# Antibody Fv variants against a Kurthia group I intron endonuclease

The target was a group I intron endonuclease from Kurthia, possibly a single domain of the protein.

Target sequence: MDHRKELKEQYKEIKIEAGIYTITNTQSGDVYVGELNNLKRLNGIQFQLKTNTHNIKKLQADWNELGEGGFKFEVIEVIKQPETGYFDMKKELEKRQLHWIEQLSPAYNA

Starting Fv: VH: QVQLQESGPGLVKPSQTLSLTCSFSGFSISTDFTIAGWIRQPSGKGLEWLAHILPNDKKFYNPSLKSRLTISKDTSKNQVSLKITSVTAADTAVYFCARESADEEYEASWGQGTLVTVSS VL: DIQMTQSTSSLSASVGDRVTITCRASQSIGDDLNWYQQKPGKAVKLLIYWASNLQSGVPSRFSGSGSGTDYTLTISSLQQEDFATYFCQQFKNGAFTFGQGTKLEIK

Predicted structure:
Amino acid sequence: MDHRKELKEQYKEIKIEAGIYTITNTQSGDVYVGELNNLKRLNGIQFQLKTNTHNIKKLQADWNELGEGGFKFEVIEVIKQPETGYFDMKKELEKRQLHWIEQLSPAYNA
Amino acid sequence: QVQLQESGPGLVKPSQTLSLTCSFSGFSISTDFTIAGWIRQPSGKGLEWLAHILPNDKKFYNPSLKSRLTISKDTSKNQVSLKITSVTAADTAVYFCARESADEEYEASWGQGTLVTVSS
Amino acid sequence: DIQMTQSTSSLSASVGDRVTITCRASQSIGDDLNWYQQKPGKAVKLLIYWASNLQSGVPSRFSGSGSGTDYTLTISSLQQEDFATYFCQQFKNGAFTFGQGTKLEIK
């Protein structure tokens, strides 16, 4: 057993980055704007779509028809916590998601 | 460390209901990007998916068996259960519970399996 | 529904050989495919997820490839511990189907 390798992996510093992402239907151009407090969870969003469990019904239906090859995932903003002062990540994510919804008029968020 | 432990009756008589329970440790079945479920394998044969359940209680069943299957969860006990009604000898198999999670990195874990024999 | 076919039920090879195991879907499944290893008395192990991604803790001699309907699992240099049965599994749209399995026997 490579105990040393396991210890090194446990010591790796894991950076959690929150942000705003898009899912674009490359056939229609329709967009979904989402937010995550941990962008590593984009795999989880793909997993929901792959397993027919995403909560946006139109997006899920288009995914079931086109498959993963018909969609593009993109991180459009990374939000970093300030070093000092009060900061509410949940409220900041809501604010930034609304900003992008206003800018992009995403069909899947309607 | 994630562990899955199946618990079942071992022996069931034809026409009865088979009940199975899977206990999870080192992992919570209530996370948003997790599914948990059941697969079986008759002796010397392939794997057959039975059912799975999401944290929000959404359930998926193998269509060929759907009328006989009920999957449920108890989040307070971190358990997932399966019932199979009206069993026959064809239901004799090793029953595995499994979970898949994409909460961060993709993971899948299976239990060791529990043998259930349907016999008179 | 989607059927998965592993046309080879048993395959013999020697330590050090390059081994390829194939799997075919009855319709296009994109990358909605996993590969599992099953050994007697042991829990089933995920090797490859979403067609080509190597699971953490799996040796780098394992790799997966393919898209559409045809998929392969490759072991680049077979080791003694690789004696097992290998299953492909599709999960497109949330319904699961397994291939029949390929038993890899070491000469």

The site centred on the largely helical stretch from Lys40 to Thr51, extending to loop residues Asn52 and Thr53 and to helical Asn64 and Glu68. All structures and binding outcomes here were computed, not measured.

Binder residues are labelled VH or VL, and unlabelled residues belong to the target. Numbering is sequential along each chain and follows no antibody scheme. Each variant was built on and compared with the parent sequence, the best design at that point.

## 1. VL N93G

VL Asn93, in CDR-L3, grazed Lys50, Asn52 and Asn64. Changing it to glycine was predicted to destabilize the complex greatly. No reliable pose emerged, and such light contacts hardly explained the loss. Glycine may have made the loop too flexible.

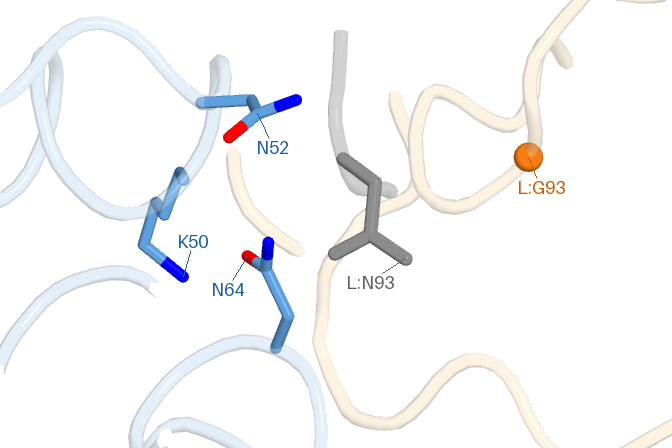
VL N93G on the parent's pose, with the old side chain gray, the new residue orange and target Lys50, Asn52 and Asn64 blue. Each close-up shows one of several predicted models, with close polar atoms joined by dashes; the discussion ignores those that don't recur across predictions.

## 2. VL D31H

VL Asp31, in CDR-L1, formed a salt bridge with Lys50. It also lay against Glu68, despite their like charges, and hydrogen-bonded to it through the backbone. Histidine here was a predicted affinity-reducing change. VL His31 contacted and hydrogen-bonded to both Asp2 and Glu68, but the salt bridge was gone. Pairing with Lys50 apparently mattered more than relieving the repulsion.

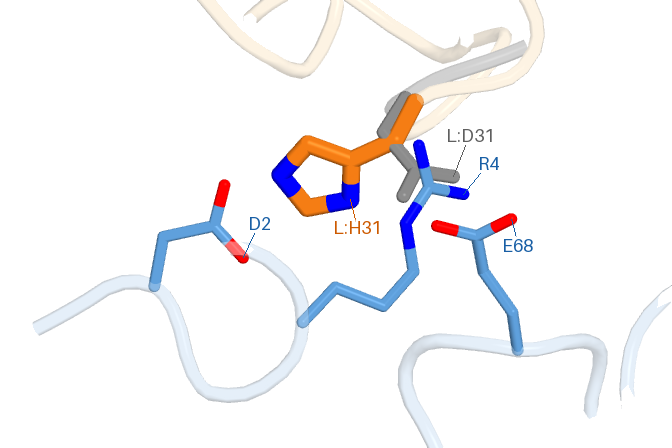
VL D31H in the variant's pose, with target Asp2, Arg4 and Glu68.

## 3. VH E100D/VH Y106R/VL D32E

VH Glu100 and VH Tyr106, in CDR-H3, rested against Phe47, while VL Asp32 paired with Lys50 near Glu68. Once the three changes were introduced, the Fv became a much weaker binder in the prediction. Its placement was uncertain. Poorer coverage of Phe47 or an overlong acid at Lys50 could have contributed, but neither was isolated.

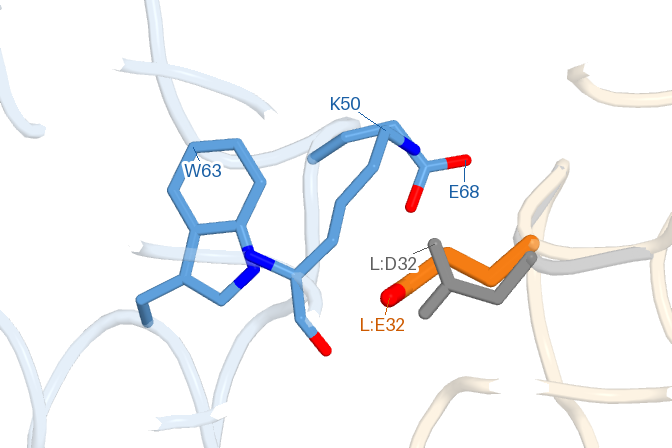
VL D32E on the parent's pose, with target Lys50, Trp63 and Glu68.

## 4. VH A102H

VH Ala102, in CDR-H3, touched Phe47 and shared a backbone-to-backbone hydrogen bond with Gly44. Histidine strongly destabilized the modelled complex, leaving no dependable pose. With the two backbones so close, there was probably too little room for a ring.

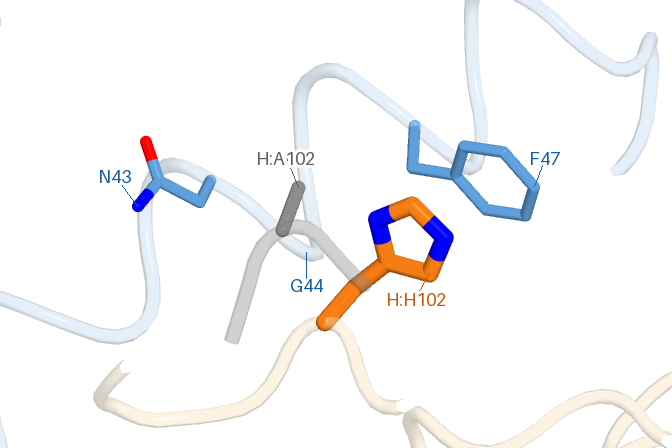
VH A102H with target Asn43, Gly44 and Phe47.

## 5. VL F91H

VL Phe91, in CDR-L3, lay against Lys50. The change to histidine was computed to reduce affinity, and the variant could not be placed with confidence. A nonpolar ring likely suited the hydrocarbon stem of lysine better than the smaller, polar imidazole did.

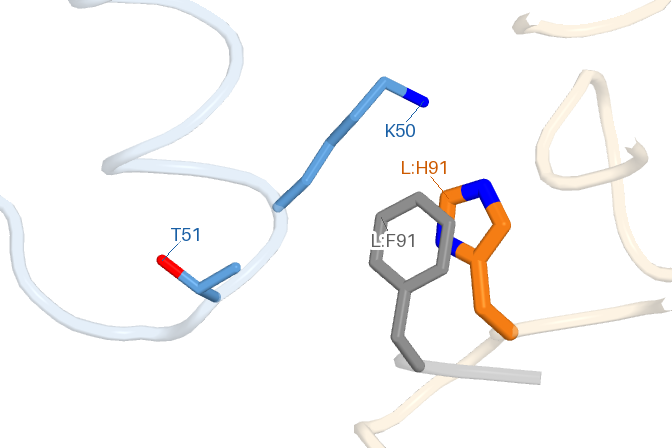
VL F91H with target Lys50 and Thr51.

## 6. VH F33Y/VH A102N/VL F91L

VH Phe33, in CDR-H1, covered Arg41, Gly44, Ile45 and Gln48. VH Ala102 met Gly44 and Phe47, and VL Phe91 met Lys50. With all three replaced, the Fv was expected to bind far more weakly. No trustworthy pose was available. Crowding by VH Asn102 would fit the earlier histidine result, although any of the changes could have contributed.

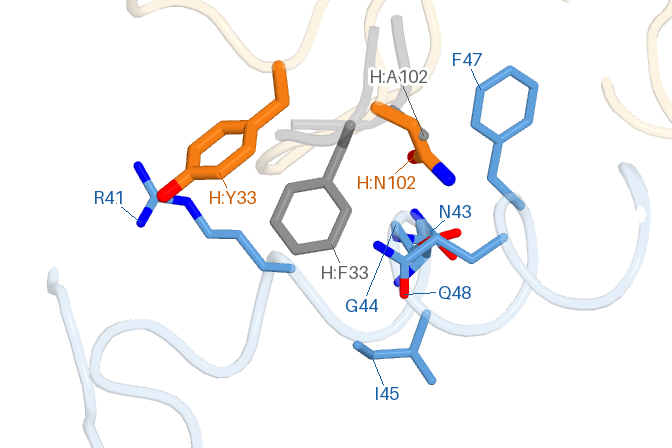
VH F33Y/VH A102N on the parent's pose, with target Arg41, Asn43, Gly44, Ile45, Phe47 and Gln48.

## 7. VH I35M

VH Ile35, in CDR-H1, contacted Phe47. Methionine was predicted to stabilize the complex. VH Met35 kept that contact and also reached Thr51, suggesting that a nonpolar side chain without isoleucine's branch near the backbone fitted this surface better. This variant became the parent sequence.

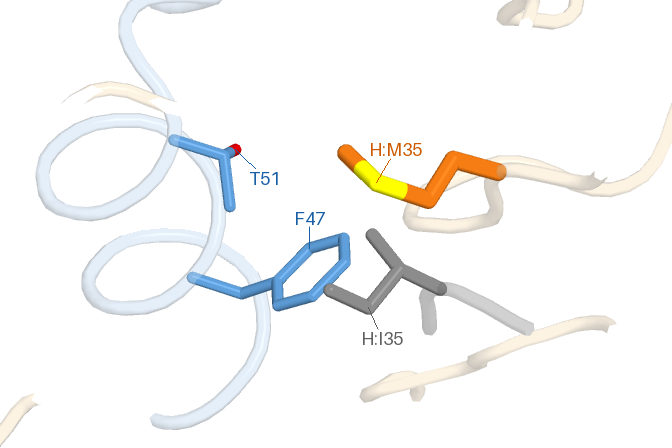
VH I35M with target Phe47 and Thr51.

## 8. VH D103F/VH E104D/VL G30R

In CDR-H3, VH Asp103 formed a salt bridge with Arg41. VH Glu104 hydrogen-bonded to Asn38, touched Lys40 and bonded through its backbone to Asn43. VL Gly30 had no consistent partner. Together, the changes sharply reduced predicted affinity, and the pose was unresolved. Removing an acid and adding arginine probably suited this basic site poorly, though the effects could not be separated.

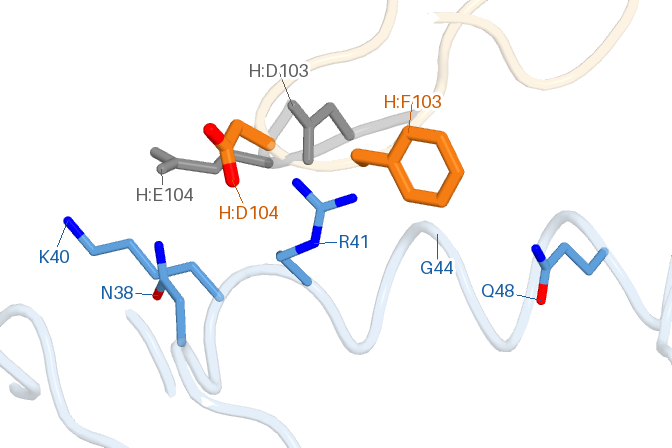
VH D103F/VH E104D with target Asn38, Lys40, Arg41, Gly44 and Gln48.

## 9. VH L54S

VH Leu54, in CDR-H2, leaned on Thr53. Once serine was introduced, the Fv became a tighter binder in the model. VH Ser54 only brushed Thr53, and VH Met35 lost its Thr51 contact, but VH Lys58 gained packing and a further hydrogen bond with Asn52. The smaller side chain may have let CDR-H2 settle against the target loop. The change was carried forward alongside VH I35M.

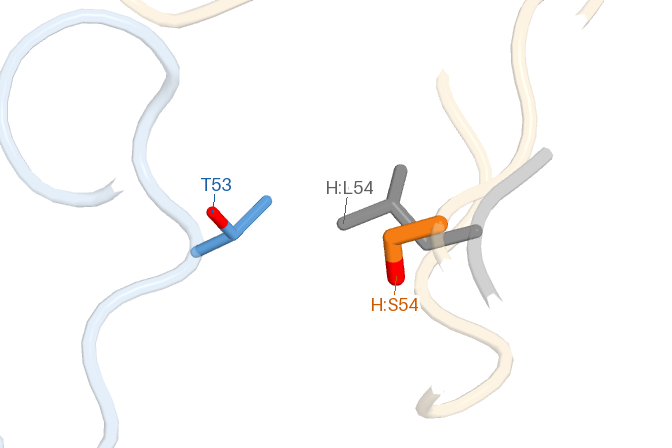
VH L54S with target Thr53.

## 10. VL F91A

In the parent sequence, VL Phe91 now contacted both Lys50 and Thr51. Trimming it to alanine destabilized the predicted complex. VL Ala91 scarcely reached Lys50, VL Asp32 lost its packing there, and VH Lys58 lost its recent gains at Asn52. As with histidine, the result suggested a need for nonpolar bulk.

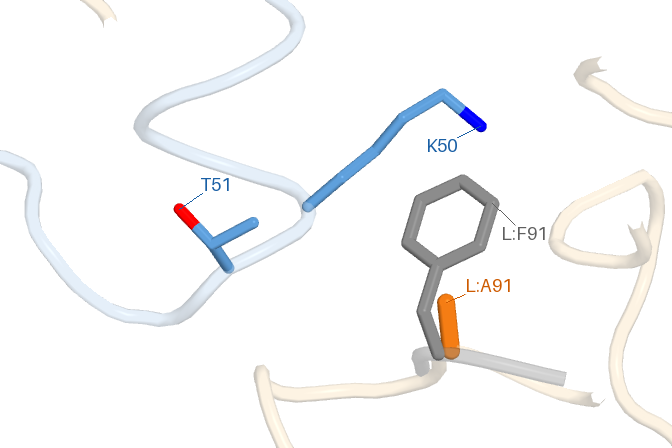
VL F91A with target Lys50 and Thr51.

## 11. VH F33Y/VH D103W/VL G30K

VH Phe33 lay across Arg41, Gly44, Ile45 and Gln48, VH Asp103 paired with Arg41, and VL Gly30 made no lasting contact. The combination was computed to be strongly affinity-reducing.

VH Tyr33 kept the same partners and VL Lys30 reached Leu66. VH Trp103 met Arg41 through packing and a backbone hydrogen bond, without a salt bridge. VH Lys58 lost packing and a hydrogen bond at Asn52, and VH Ala102 lost its backbone bond to Gly44. The added packing apparently could not offset the lost polar interactions, though no single change could be blamed.

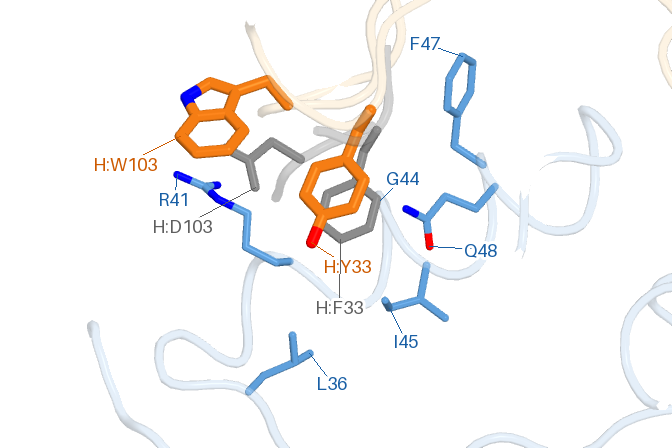
VH F33Y/VH D103W with target Leu36, Arg41, Gly44, Ile45, Phe47 and Gln48.

## 12. VH M35L/VH A36V/VH E104G

VH Met35 touched Phe47 and Thr53, VH Ala36 had no regular target contact, and VH Glu104 hydrogen-bonded to Asn38 while resting on Lys40. With these changes, the Fv was predicted to bind more tightly.

VH Leu35 contacted Phe47 and Thr51, VH Val36 still had no steady partner, and the backbone of VH Gly104 bonded to Asn43. VH Ala102 gained packing against Asn43 and VH Asp103 against Arg41, while VL Asp32 lost packing against Lys50. Glycine may have let CDR-H3 sit closer, but the two CDR-H1 changes could equally have helped. All three entered the parent sequence.

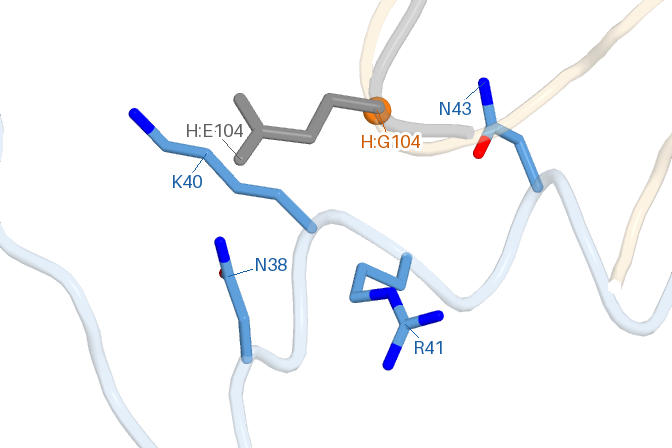
VH E104G with target Asn38, Lys40, Arg41 and Asn43.

## 13. VH F33D

VH Phe33 still spanned Arg41, Gly44, Ile45 and Gln48. Aspartate severely destabilized the modelled complex. VH Asp33 touched Gly44 and hydrogen-bonded to Gln48, but no longer contacted Ile45 or Arg41. Gly44 left a flat patch on the helix, which a broad ring probably covered better than a short, charged group.

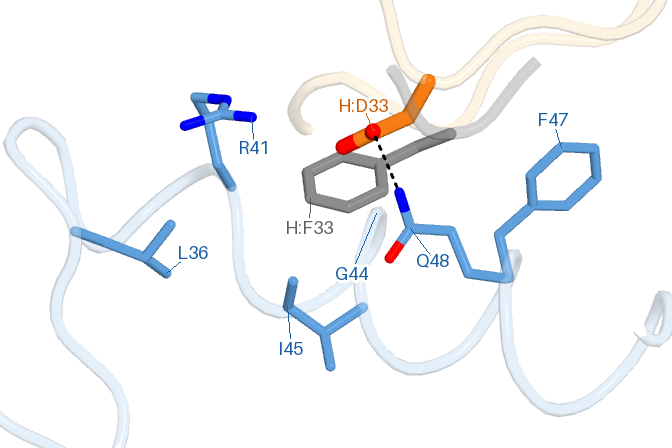
VH F33D with target Leu36, Arg41, Gly44, Ile45, Phe47 and Gln48.

## 14. VL G94P

VL Gly94, in CDR-L3, skimmed Lys50, Thr51 and Asn52. Proline was predicted to be a strongly affinity-reducing change. VL Pro94 held no consistent contact. VH Lys58 exchanged packing and a hydrogen bond at Asn52 for contact with Thr53, and VH Asp103 lost packing against Arg41. Proline's restricted backbone may have reshaped the loop and shifted the Fv.

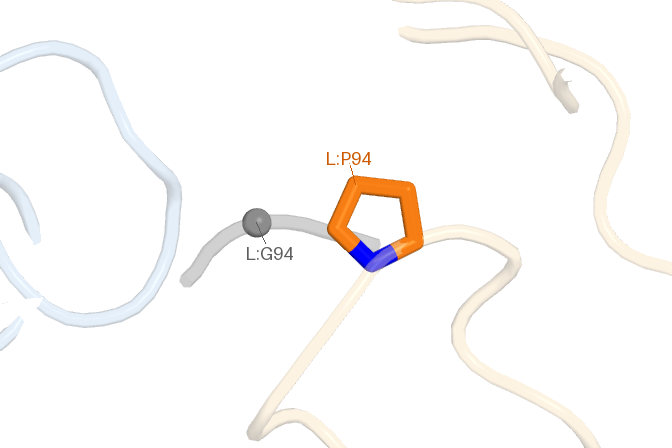
VL G94P in the variant's pose, with no target residue near enough to draw.

## 15. VL G94Y

The same VL Gly94, lightly touching Lys50, Thr51 and Asn52, was changed to tyrosine. The Fv became a far weaker binder in the prediction. VL Tyr94 packed against Thr51 and Asn52, but VL Asn93 lost its backbone-to-backbone bond with Lys50. Packing also disappeared between VH Ser54 and Thr53 and between VH Asp103 and Arg41. Taken with proline, this suggested that the loop needed glycine's small size or backbone freedom.

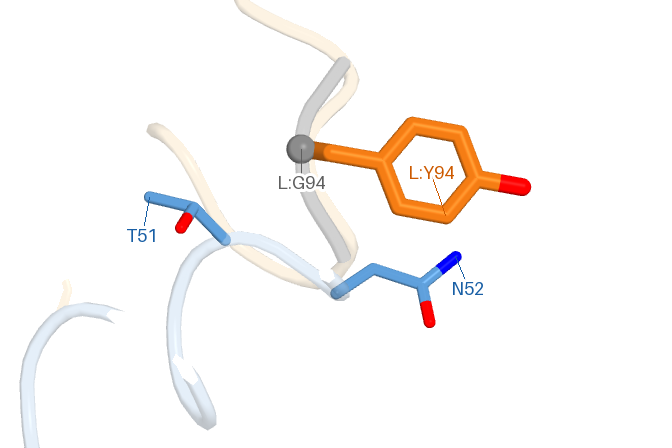
VL G94Y with target Thr51 and Asn52.

## 16. VH A102S/VH Y106L/VL W50R

VH Ala102 contacted Asn43 and Phe47, and VH Tyr106 grazed Phe47. VL Trp50, in CDR-L2, covered Asn43, Gln46, Phe47 and Lys50. The changes were computed to destabilize the complex greatly.

VH Ser102 kept Phe47 and bonded to the Asn43 backbone, but neither VH Leu106 nor VL Arg50 held a contact. VH Asp103 lost its packing and salt bridge with Arg41, and VH Gly104 its bond to Asn43. Meanwhile, VH Phe33 reached Leu36, and VH Asn56 bonded to Asn55 and the Thr53 backbone, suggesting a shifted pose. Replacing a broad ring with a positive charge beside Lys50 was a plausible cause, but was not tested alone.

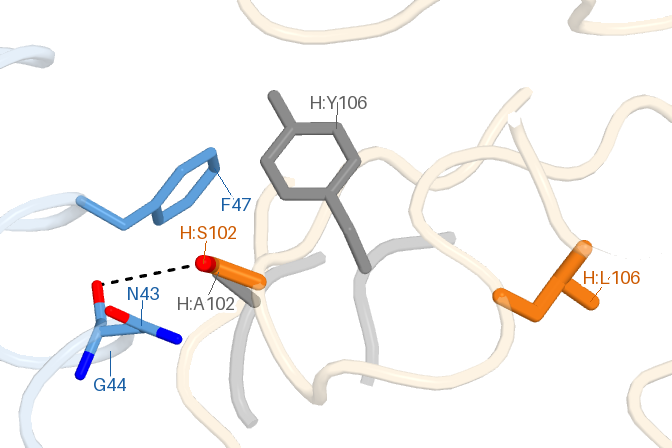
VH A102S/VH Y106L with target Asn43, Gly44 and Phe47.

## The final design and what the target wants

Variant 12 was the best overall, differing from the start by VH I35L/VH A36V/VH L54S/VH E104G. It was predicted to bind far better than the starting Fv, with a confidently modelled interface.

Final Fv: VH: QVQLQESGPGLVKPSQTLSLTCSFSGFSISTDFTLVGWIRQPSGKGLEWLAHISPNDKKFYNPSLKSRLTISKDTSKNQVSLKITSVTAADTAVYFCARESADGEYEASWGQGTLVTVSS VL: DIQMTQSTSSLSASVGDRVTITCRASQSIGDDLNWYQQKPGKAVKLLIYWASNLQSGVPSRFSGSGSGTDYTLTISSLQQEDFATYFCQQFKNGAFTFGQGTKLEIK

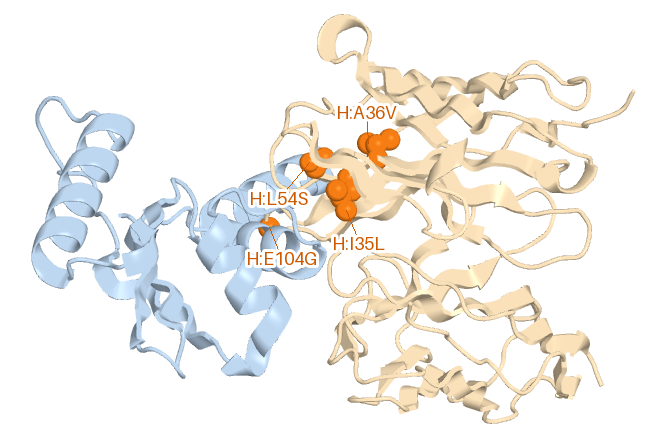
The whole final complex, with the target pale blue, the binder pale orange and side chains that differ from the start as orange spheres.

The predictions favored nonpolar cover along the target helix: aromatic VH Phe33 over Gly44 and Ile45, aromatic VL Phe91 against Lys50 and Thr51, and leucine or methionine at VH 35 beside Phe47. VL Trp50 and VH Glu100 also enclosed Phe47, though they were changed only in combinations. Around this core, the favored design paired acids with the target's bases, VL Asp31 and VL Asp32 with Lys50 and VH Asp103 with Arg41. Of those acids, only VL Asp31 was tested alone.

Where the loops approached the target, the predictions favored small residues: VH Ala102, VL Gly94 and VH Ser54, the last accompanied by added contact between VH Lys58 and Asn52. VH Gly104 fitted this pattern, although its own contribution was not isolated. Smallness was no general rule, since VL Asn93 was strongly preferred to glycine. The models argued against replacing the core rings with small or polar groups, giving up salt bridges for extra contacts, and putting bulky or rigid residues where the loops needed room.